# Side-chain recognition between a minibinder and a dUTPase-like protein

The target was a dUTPase-like domain-containing protein from the Terrabacteria group.

Target sequence, possibly one domain of the protein: MLIDYWLVGEGSQPPERHQGAALDLKARLPGKGWRLVWGFARIPTGVALRIPEDAVVRLTGRSGNFLRGILVHDGLIETEFNGQEVCALIYCPWPRLIRHGQRIAQMWALPIDRQAFRESASPPEGLPPAKNGFGSTGI

Starting binder sequence: MTKEEFIKEFQEVLEEMLEQMSKRNKNKEELEKLKNSLEEVMRELVEIIFKEYDDEEETEEEFKEFIQEMIEFFAKR

A model of the two together, with the target as the first chain:
Amino acid sequence: MLIDYWLVGEGSQPPERHQGAALDLKARLPGKGWRLVWGFARIPTGVALRIPEDAVVRLTGRSGNFLRGILVHDGLIETEFNGQEVCALIYCPWPRLIRHGQRIAQMWALPIDRQAFRESASPPEGLPPAKNGFGSTGI
Amino acid sequence: MTKEEFIKEFQEVLEEMLEQMSKRNKNKEELEKLKNSLEEVMRELVEIIFKEYDDEEETEEEFKEFIQEMIEFFAKR
């Protein structure tokens, strides 16, 4: 399974491999090269993908950014997004500066089984008793 | 614009903005976190601007753009 990627947009930069299957995506901010973010923002990465029907690409944050108050929405990128620039959706609870070329998110590919889920007409027999999760505390 | 002038003028603008926000927002803890966050932004911006530009006129232009964006950003809050 191979995911093709290519660079799109002014100032796009190659993603970088970091210790395995994931690639670090870089913020694409042409012009002055920085952006002040407080709240929600869409950050283009300058990368487009061709994803085969039997794969998905996960987009996740990097732990260092999370600790600095740059929260990345986990993305699930599938074939209907092919050819479109990948963007990181971020939230900053406090003002943060995003720099051009900053590693803002990482992406990695997984094989998927599109037939993994099946509706059952009735509960399977022999299930253990339900355990409390969030229901007893509300969250 | 020199680095020292940049920092001084940023701090003056920051103090004015925080004063205005305190009149509308009484949460001192949130204002302190906001202040600390913007001081970190300032330090990061100083590193970017004074590494990328040697010309005092260019550094002053970058400062004015940042300050304008900061003012507009806070006007929406």

All structures and binding changes described here were predicted by computation, and none was measured.

1. The binder edit K33W lowered predicted affinity relative to the starting design, which remained the baseline. In helix 2, the lysine had rested against target W94, and the tryptophan did the same, while binder E65 gained a salt bridge to target K32. The larger ring found no new partner, but the contacts did not explain the decline.

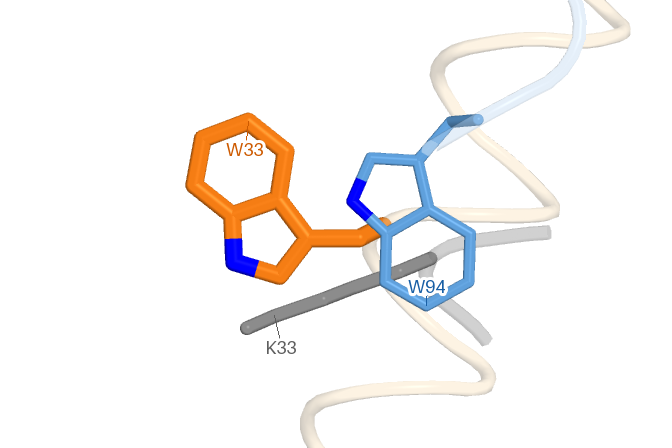
K33W beside target W94, with the old side chain in gray, the new one in orange and the target residue in blue. The close-ups each come from a single predicted structure, whose polar contacts are dashed; the text counts only contacts that most of the models share.

2. With E62H, predicted affinity rose, and the variant became the baseline. The glutamate in helix 3 had formed a hydrogen bond with target W34. Histidine kept that bond and also lay against target K32, although binder F74 lost contact with target W38. The imidazole probably suited this site because it combined a hydrogen-bonding group with a flat packing surface.

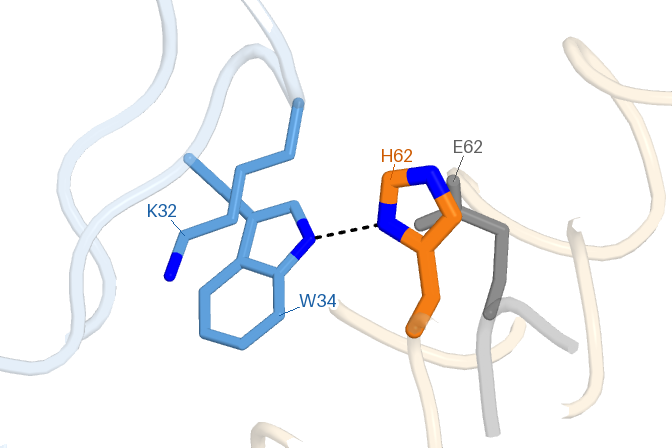
E62H with target K32 and W34.

3. K51E left predicted affinity essentially unchanged and was not kept. Neither side chain at this helix 2 position made a lasting contact with the target, which may explain why the charge reversal was tolerated. Binder F74 regained its contact with target W38, to no evident benefit.

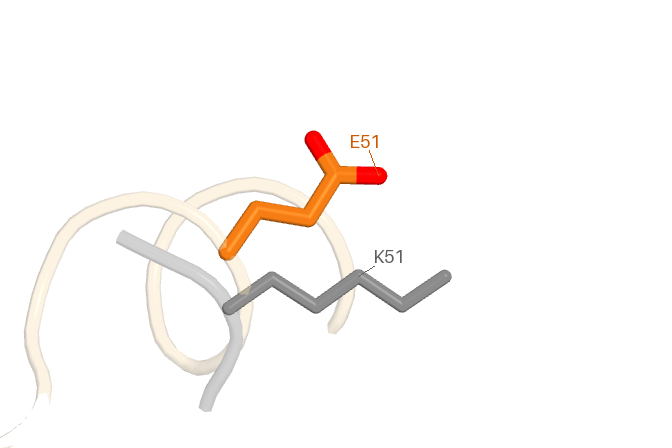
K51E, with no target residue near enough to be drawn.

4. Predicted affinity fell sharply with E30R, and the baseline stood. The glutamate in helix 2 had leaned on target W94, whereas the variant could not be placed reliably on the target. A longer, positively charged side chain may have been a poor match there, but no dependable structure showed why.

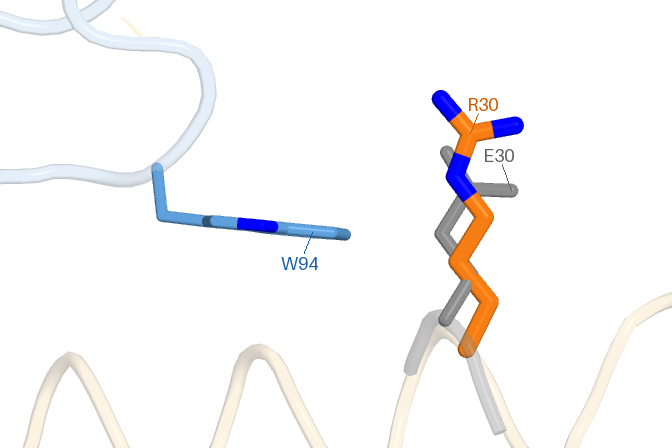
E30R near target W94, with the variant superimposed on the earlier design's pose.

5. E44A+H62F brought a large fall in predicted affinity and was discarded. In the baseline, binder E44 in helix 2 only grazed target L97, while binder H62 touched target K32 and hydrogen-bonded to target W34. The variant's placement was uncertain. Phenylalanine could not have supplied histidine's side-chain hydrogen bond, a plausible cost, but the effects of the two edits could not be separated.

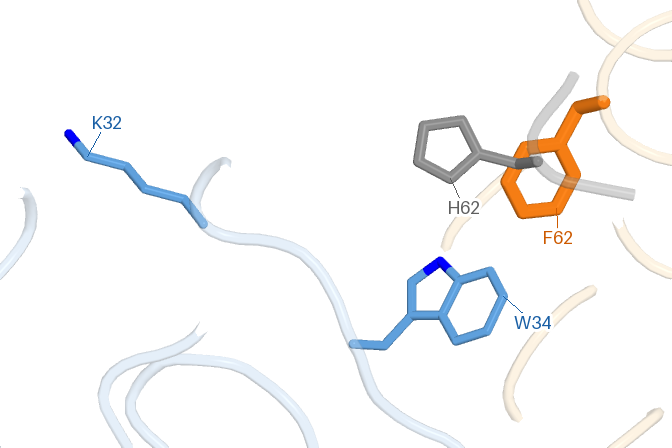
H62F with target K32 and W34.

6. F73L raised predicted affinity and was carried forward alongside E62H. Like the phenylalanine, the leucine in helix 3 nestled against target L36 and W38. Nearby, binder E69 and M70 came into contact with target L36, and the glutamate also hydrogen-bonded to its backbone. The smaller side chain may have let the helix settle closer to this target strand while preserving the hydrophobic contact.

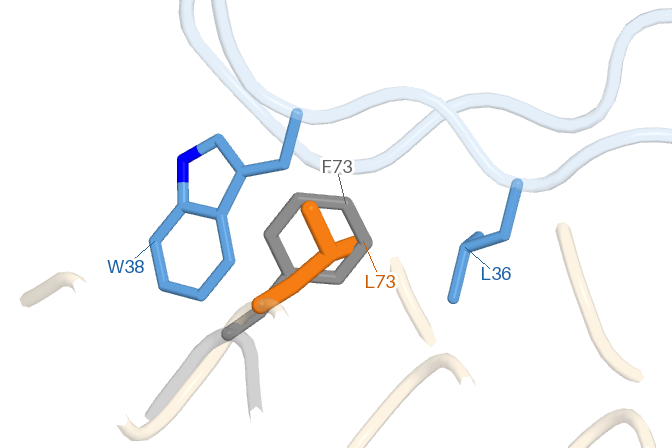
F73L with target L36 and W38.

7. For E40R+E47P, predicted affinity dropped steeply, and neither edit was kept. Binder E40 and E47, both in helix 2, had brushed target R96 and R99, respectively. Neither replacement held a contact, and the binder sat differently on the target. Proline could have distorted the helix, and losing negative charge near the target arginines could also have mattered.

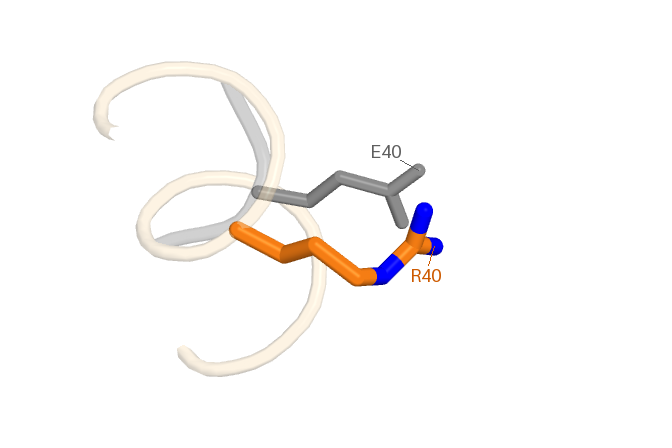
E40R, with the old binder superimposed on the new pose and no target residue near enough to be drawn.

8. E40A+R77F made little difference to predicted affinity, so the baseline was retained. Alanine gave up the glutamate's marginal contact with target R96. At the binder's C-terminus, phenylalanine stayed against target W38 but lost the arginine's hydrogen bond to that residue's backbone. Neither lost interaction seemed essential, unless the edits offset each other.

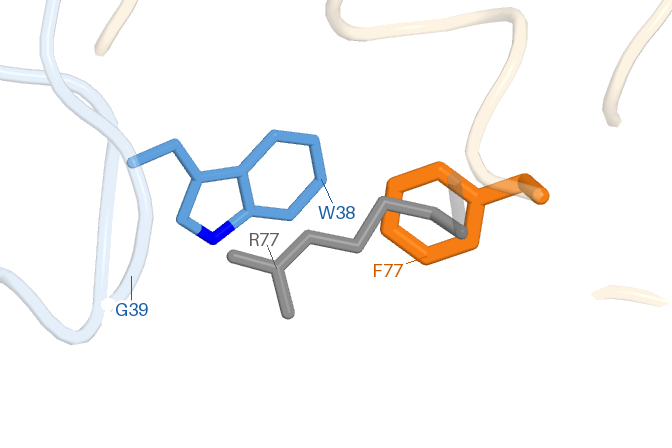
R77F with target W38 and G39.

9. The variant E52I showed a large fall in predicted affinity and was set aside. This helix 2 position had no persistent target contact before or after the edit, yet the binder adopted another binding arrangement. Exchanging a charged residue for a branched hydrophobic one may have affected the binder's own structure, but the contacts offered no direct explanation.

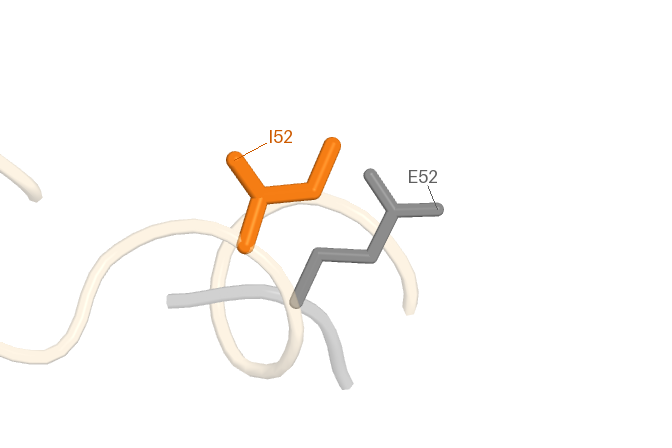
E52I, with the old binder overlaid on the new pose and no target residue within drawing range.

10. Predicted affinity held roughly steady with R77H, which was not adopted. Histidine preserved the terminal residue's contact with target W38 without the backbone hydrogen bond. Together with variant 8, this suggested that several side chains able to lie against a tryptophan could serve here, and that the bond added little.

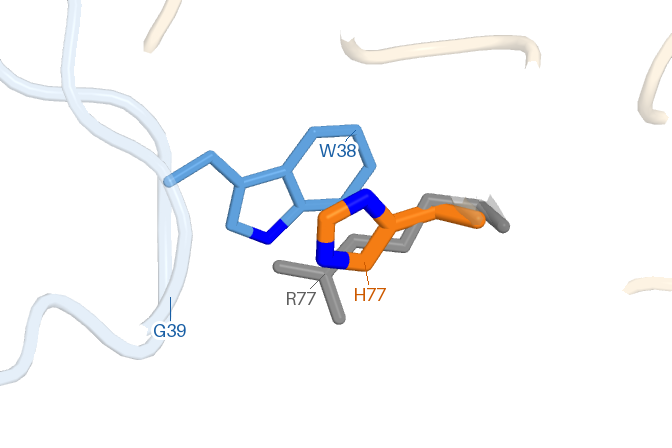
R77H with target W38 and G39.

11. K33A+L73F reduced predicted affinity, leaving the baseline in place. Binder A33 still touched target W94, and binder F73 still met target L36 and W38, but binder E69 and M70 no longer rested on target L36. This undid some of the packing gained in variant 6 and pointed to the restored phenylalanine, although a contribution from K33A could not be excluded.

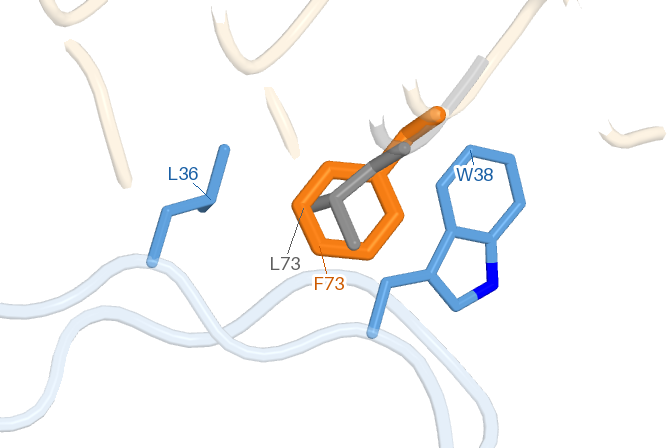
L73F with target L36 and W38.

12. With K26F+I48F, predicted affinity rose, and both edits entered the baseline. In a binder loop, K26 had made no stable target contact, whereas F26 reached target W38 and W94. In helix 2, binder I48 had met only target R99, while F48 also covered target G33 and W34. Binder L73 gained contact with target P95, and binder E69 and M70 lost their interactions with target L36. Both new rings plausibly buried more of the target's tryptophan surface, but neither was tested alone.

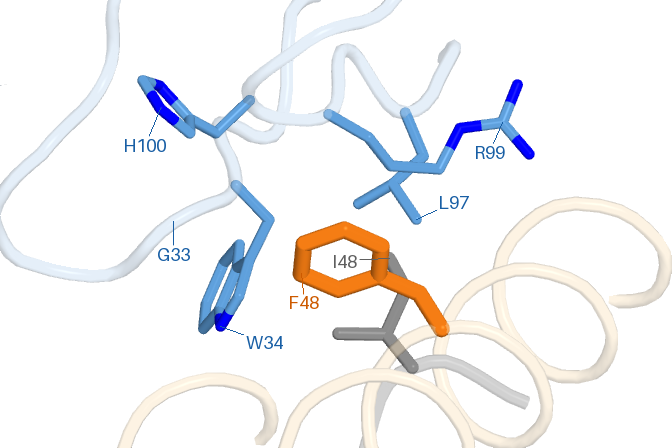
I48F with target G33, W34, L97, R99 and H100.

13. H62Q sent predicted affinity sharply down and was rejected. In this baseline, the histidine lay against target K32 and hydrogen-bonded both to its backbone and to target W34. Glutamine merely skimmed that tryptophan. Binder E44 also lost its salt bridge to target R68, and binder E65 lost contact with target K32 and W34. A flexible amide, although capable of hydrogen bonding, apparently could not reproduce the ring's geometry.

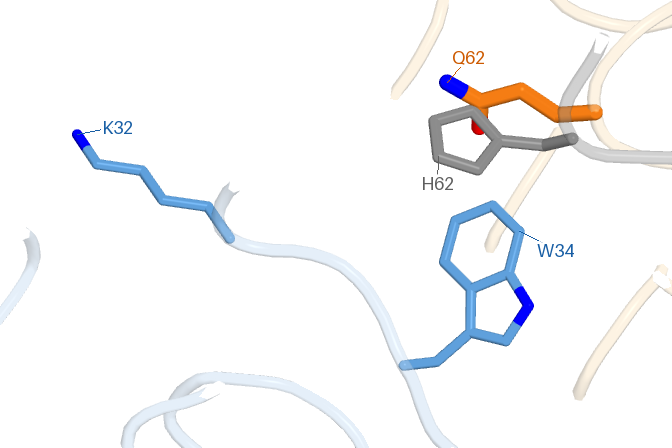
H62Q with target K32 and W34.

14. The reversion H62E produced a steep fall in predicted affinity, so histidine stayed. Glutamate held none of the histidine's contacts, not even the bond to target W34 that it had made in the starting design. Binder F48 lost target G33, and binder E65 and E69 lost their contact and salt bridge, respectively, with target K32. A new contact between binder M21 and target W38 did not compensate. The intervening edits may have made the interface more dependent on histidine.

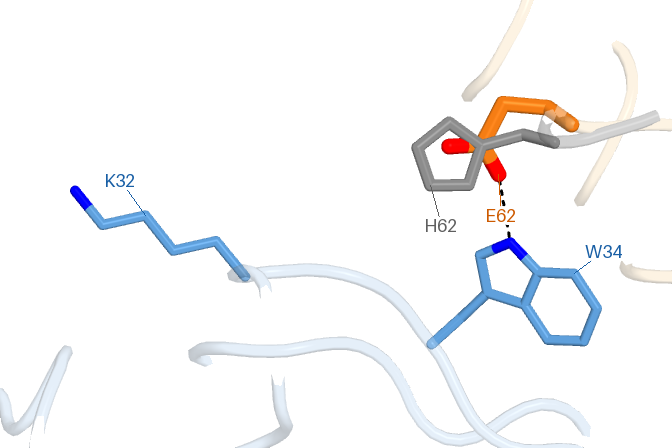
H62E with target K32 and W34.

15. Predicted affinity fell with E44M+K51E, and the pair was dropped. Methionine traded the salt bridge to target R68 for nonpolar contact with target L97, while binder position 51 remained out of contact. Binder E69 and M70 re-engaged target L36 and binder F74 met target W38, but binder L73 left target P95. Since K51E had been neutral on an earlier baseline, the missing salt bridge was the likelier cause.

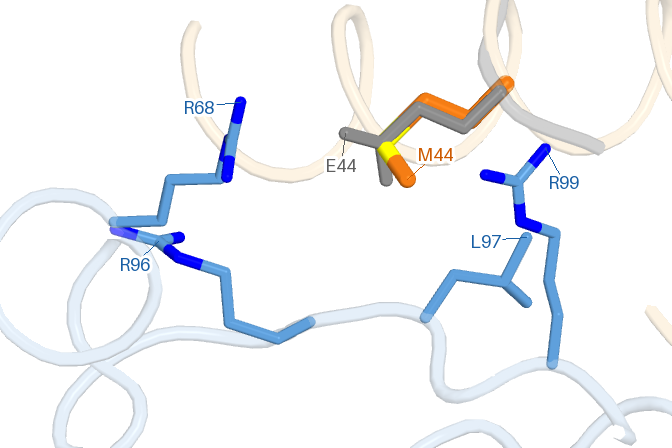
E44M with target R68, R96, L97 and R99.

16. E44M+R77H lowered predicted affinity greatly and was not carried forward. The salt bridge to target R68 disappeared again, and methionine made only glancing contact with target L97 and R99. Binder H77 lay against target W38, as the arginine had. The earlier tolerance of R77H suggested that position 44 mattered more, although the contacts did not clearly explain why this fall exceeded that of variant 15.

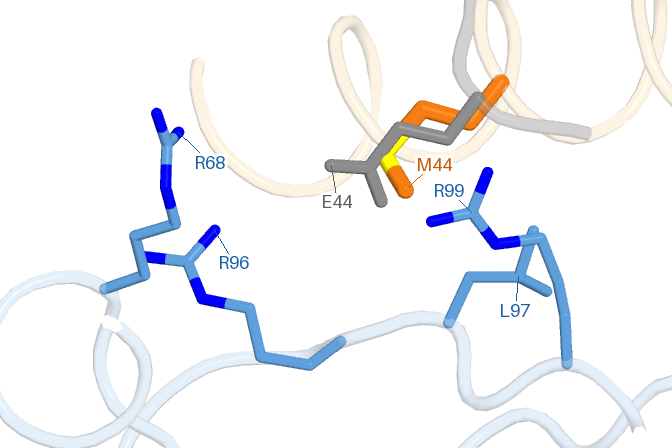
E44M amid target R68, R96, L97 and R99.

17. After L45F, predicted affinity was about the same, and the leucine was retained. In helix 2, it had spanned target W34 and L97, whereas phenylalanine met only the tryptophan. Binder V41 lost contact with target L36, as did binder E65 with target K32. The site appeared to accept a larger hydrophobic side chain without rewarding it.

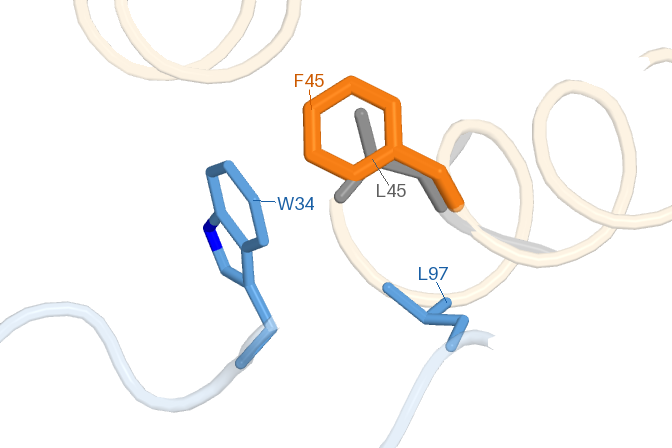
L45F with target W34 and L97.

The best design was variant 12, which carried K26F+I48F+H62+L73 in place of the original residues at those positions, the last two through E62H and F73L. Its predicted affinity was far above that of the starting design, and its interface was modelled with confidence.

Final binder sequence: MTKEEFIKEFQEVLEEMLEQMSKRNFNKEELEKLKNSLEEVMRELVEFIFKEYDDEEETEEHFKEFIQEMIELFAKR

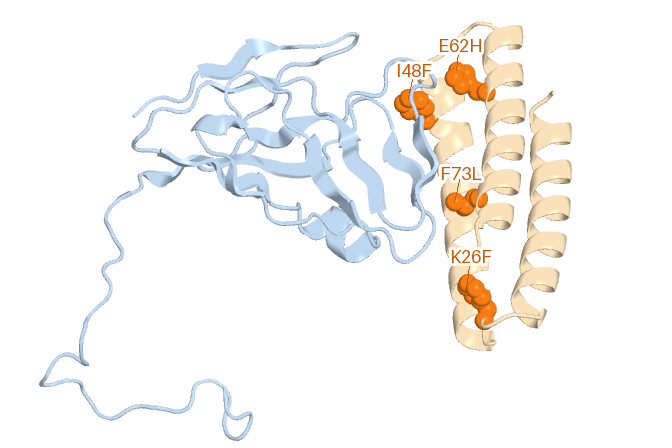
The whole final complex, with the target in pale blue, the binder in pale orange and the side chains that differ from the start as orange spheres.

The predictions favored a binder that covered the target's W34, W38 and W94, together with its L36, P95 and L97. Hydrophobic side chains at binder L34, L38, V41, L45 and F66 supplied much of this cover, and phenylalanines at binder positions 26 and 48, introduced together, extended it. Bulk was not always favored: leucine outperformed phenylalanine at binder position 73 and roughly matched it at 45.

Among the polar contacts, the clearest predicted preference was for histidine at binder position 62, against target K32 and W34, over glutamate or glutamine. Paired edits also supported keeping binder E44 opposite target R68. The salt bridge from binder E69 to target K32 and the hydrogen bond from binder S37 to the backbone of target P95 were present but untested. Binder positions 51 and 77 tolerated the single edits tried. The predictions argued against arginine at binder position 30, tryptophan at 33, the pair E40R+E47P, and isoleucine at 52, even though that position made no lasting contact with the target.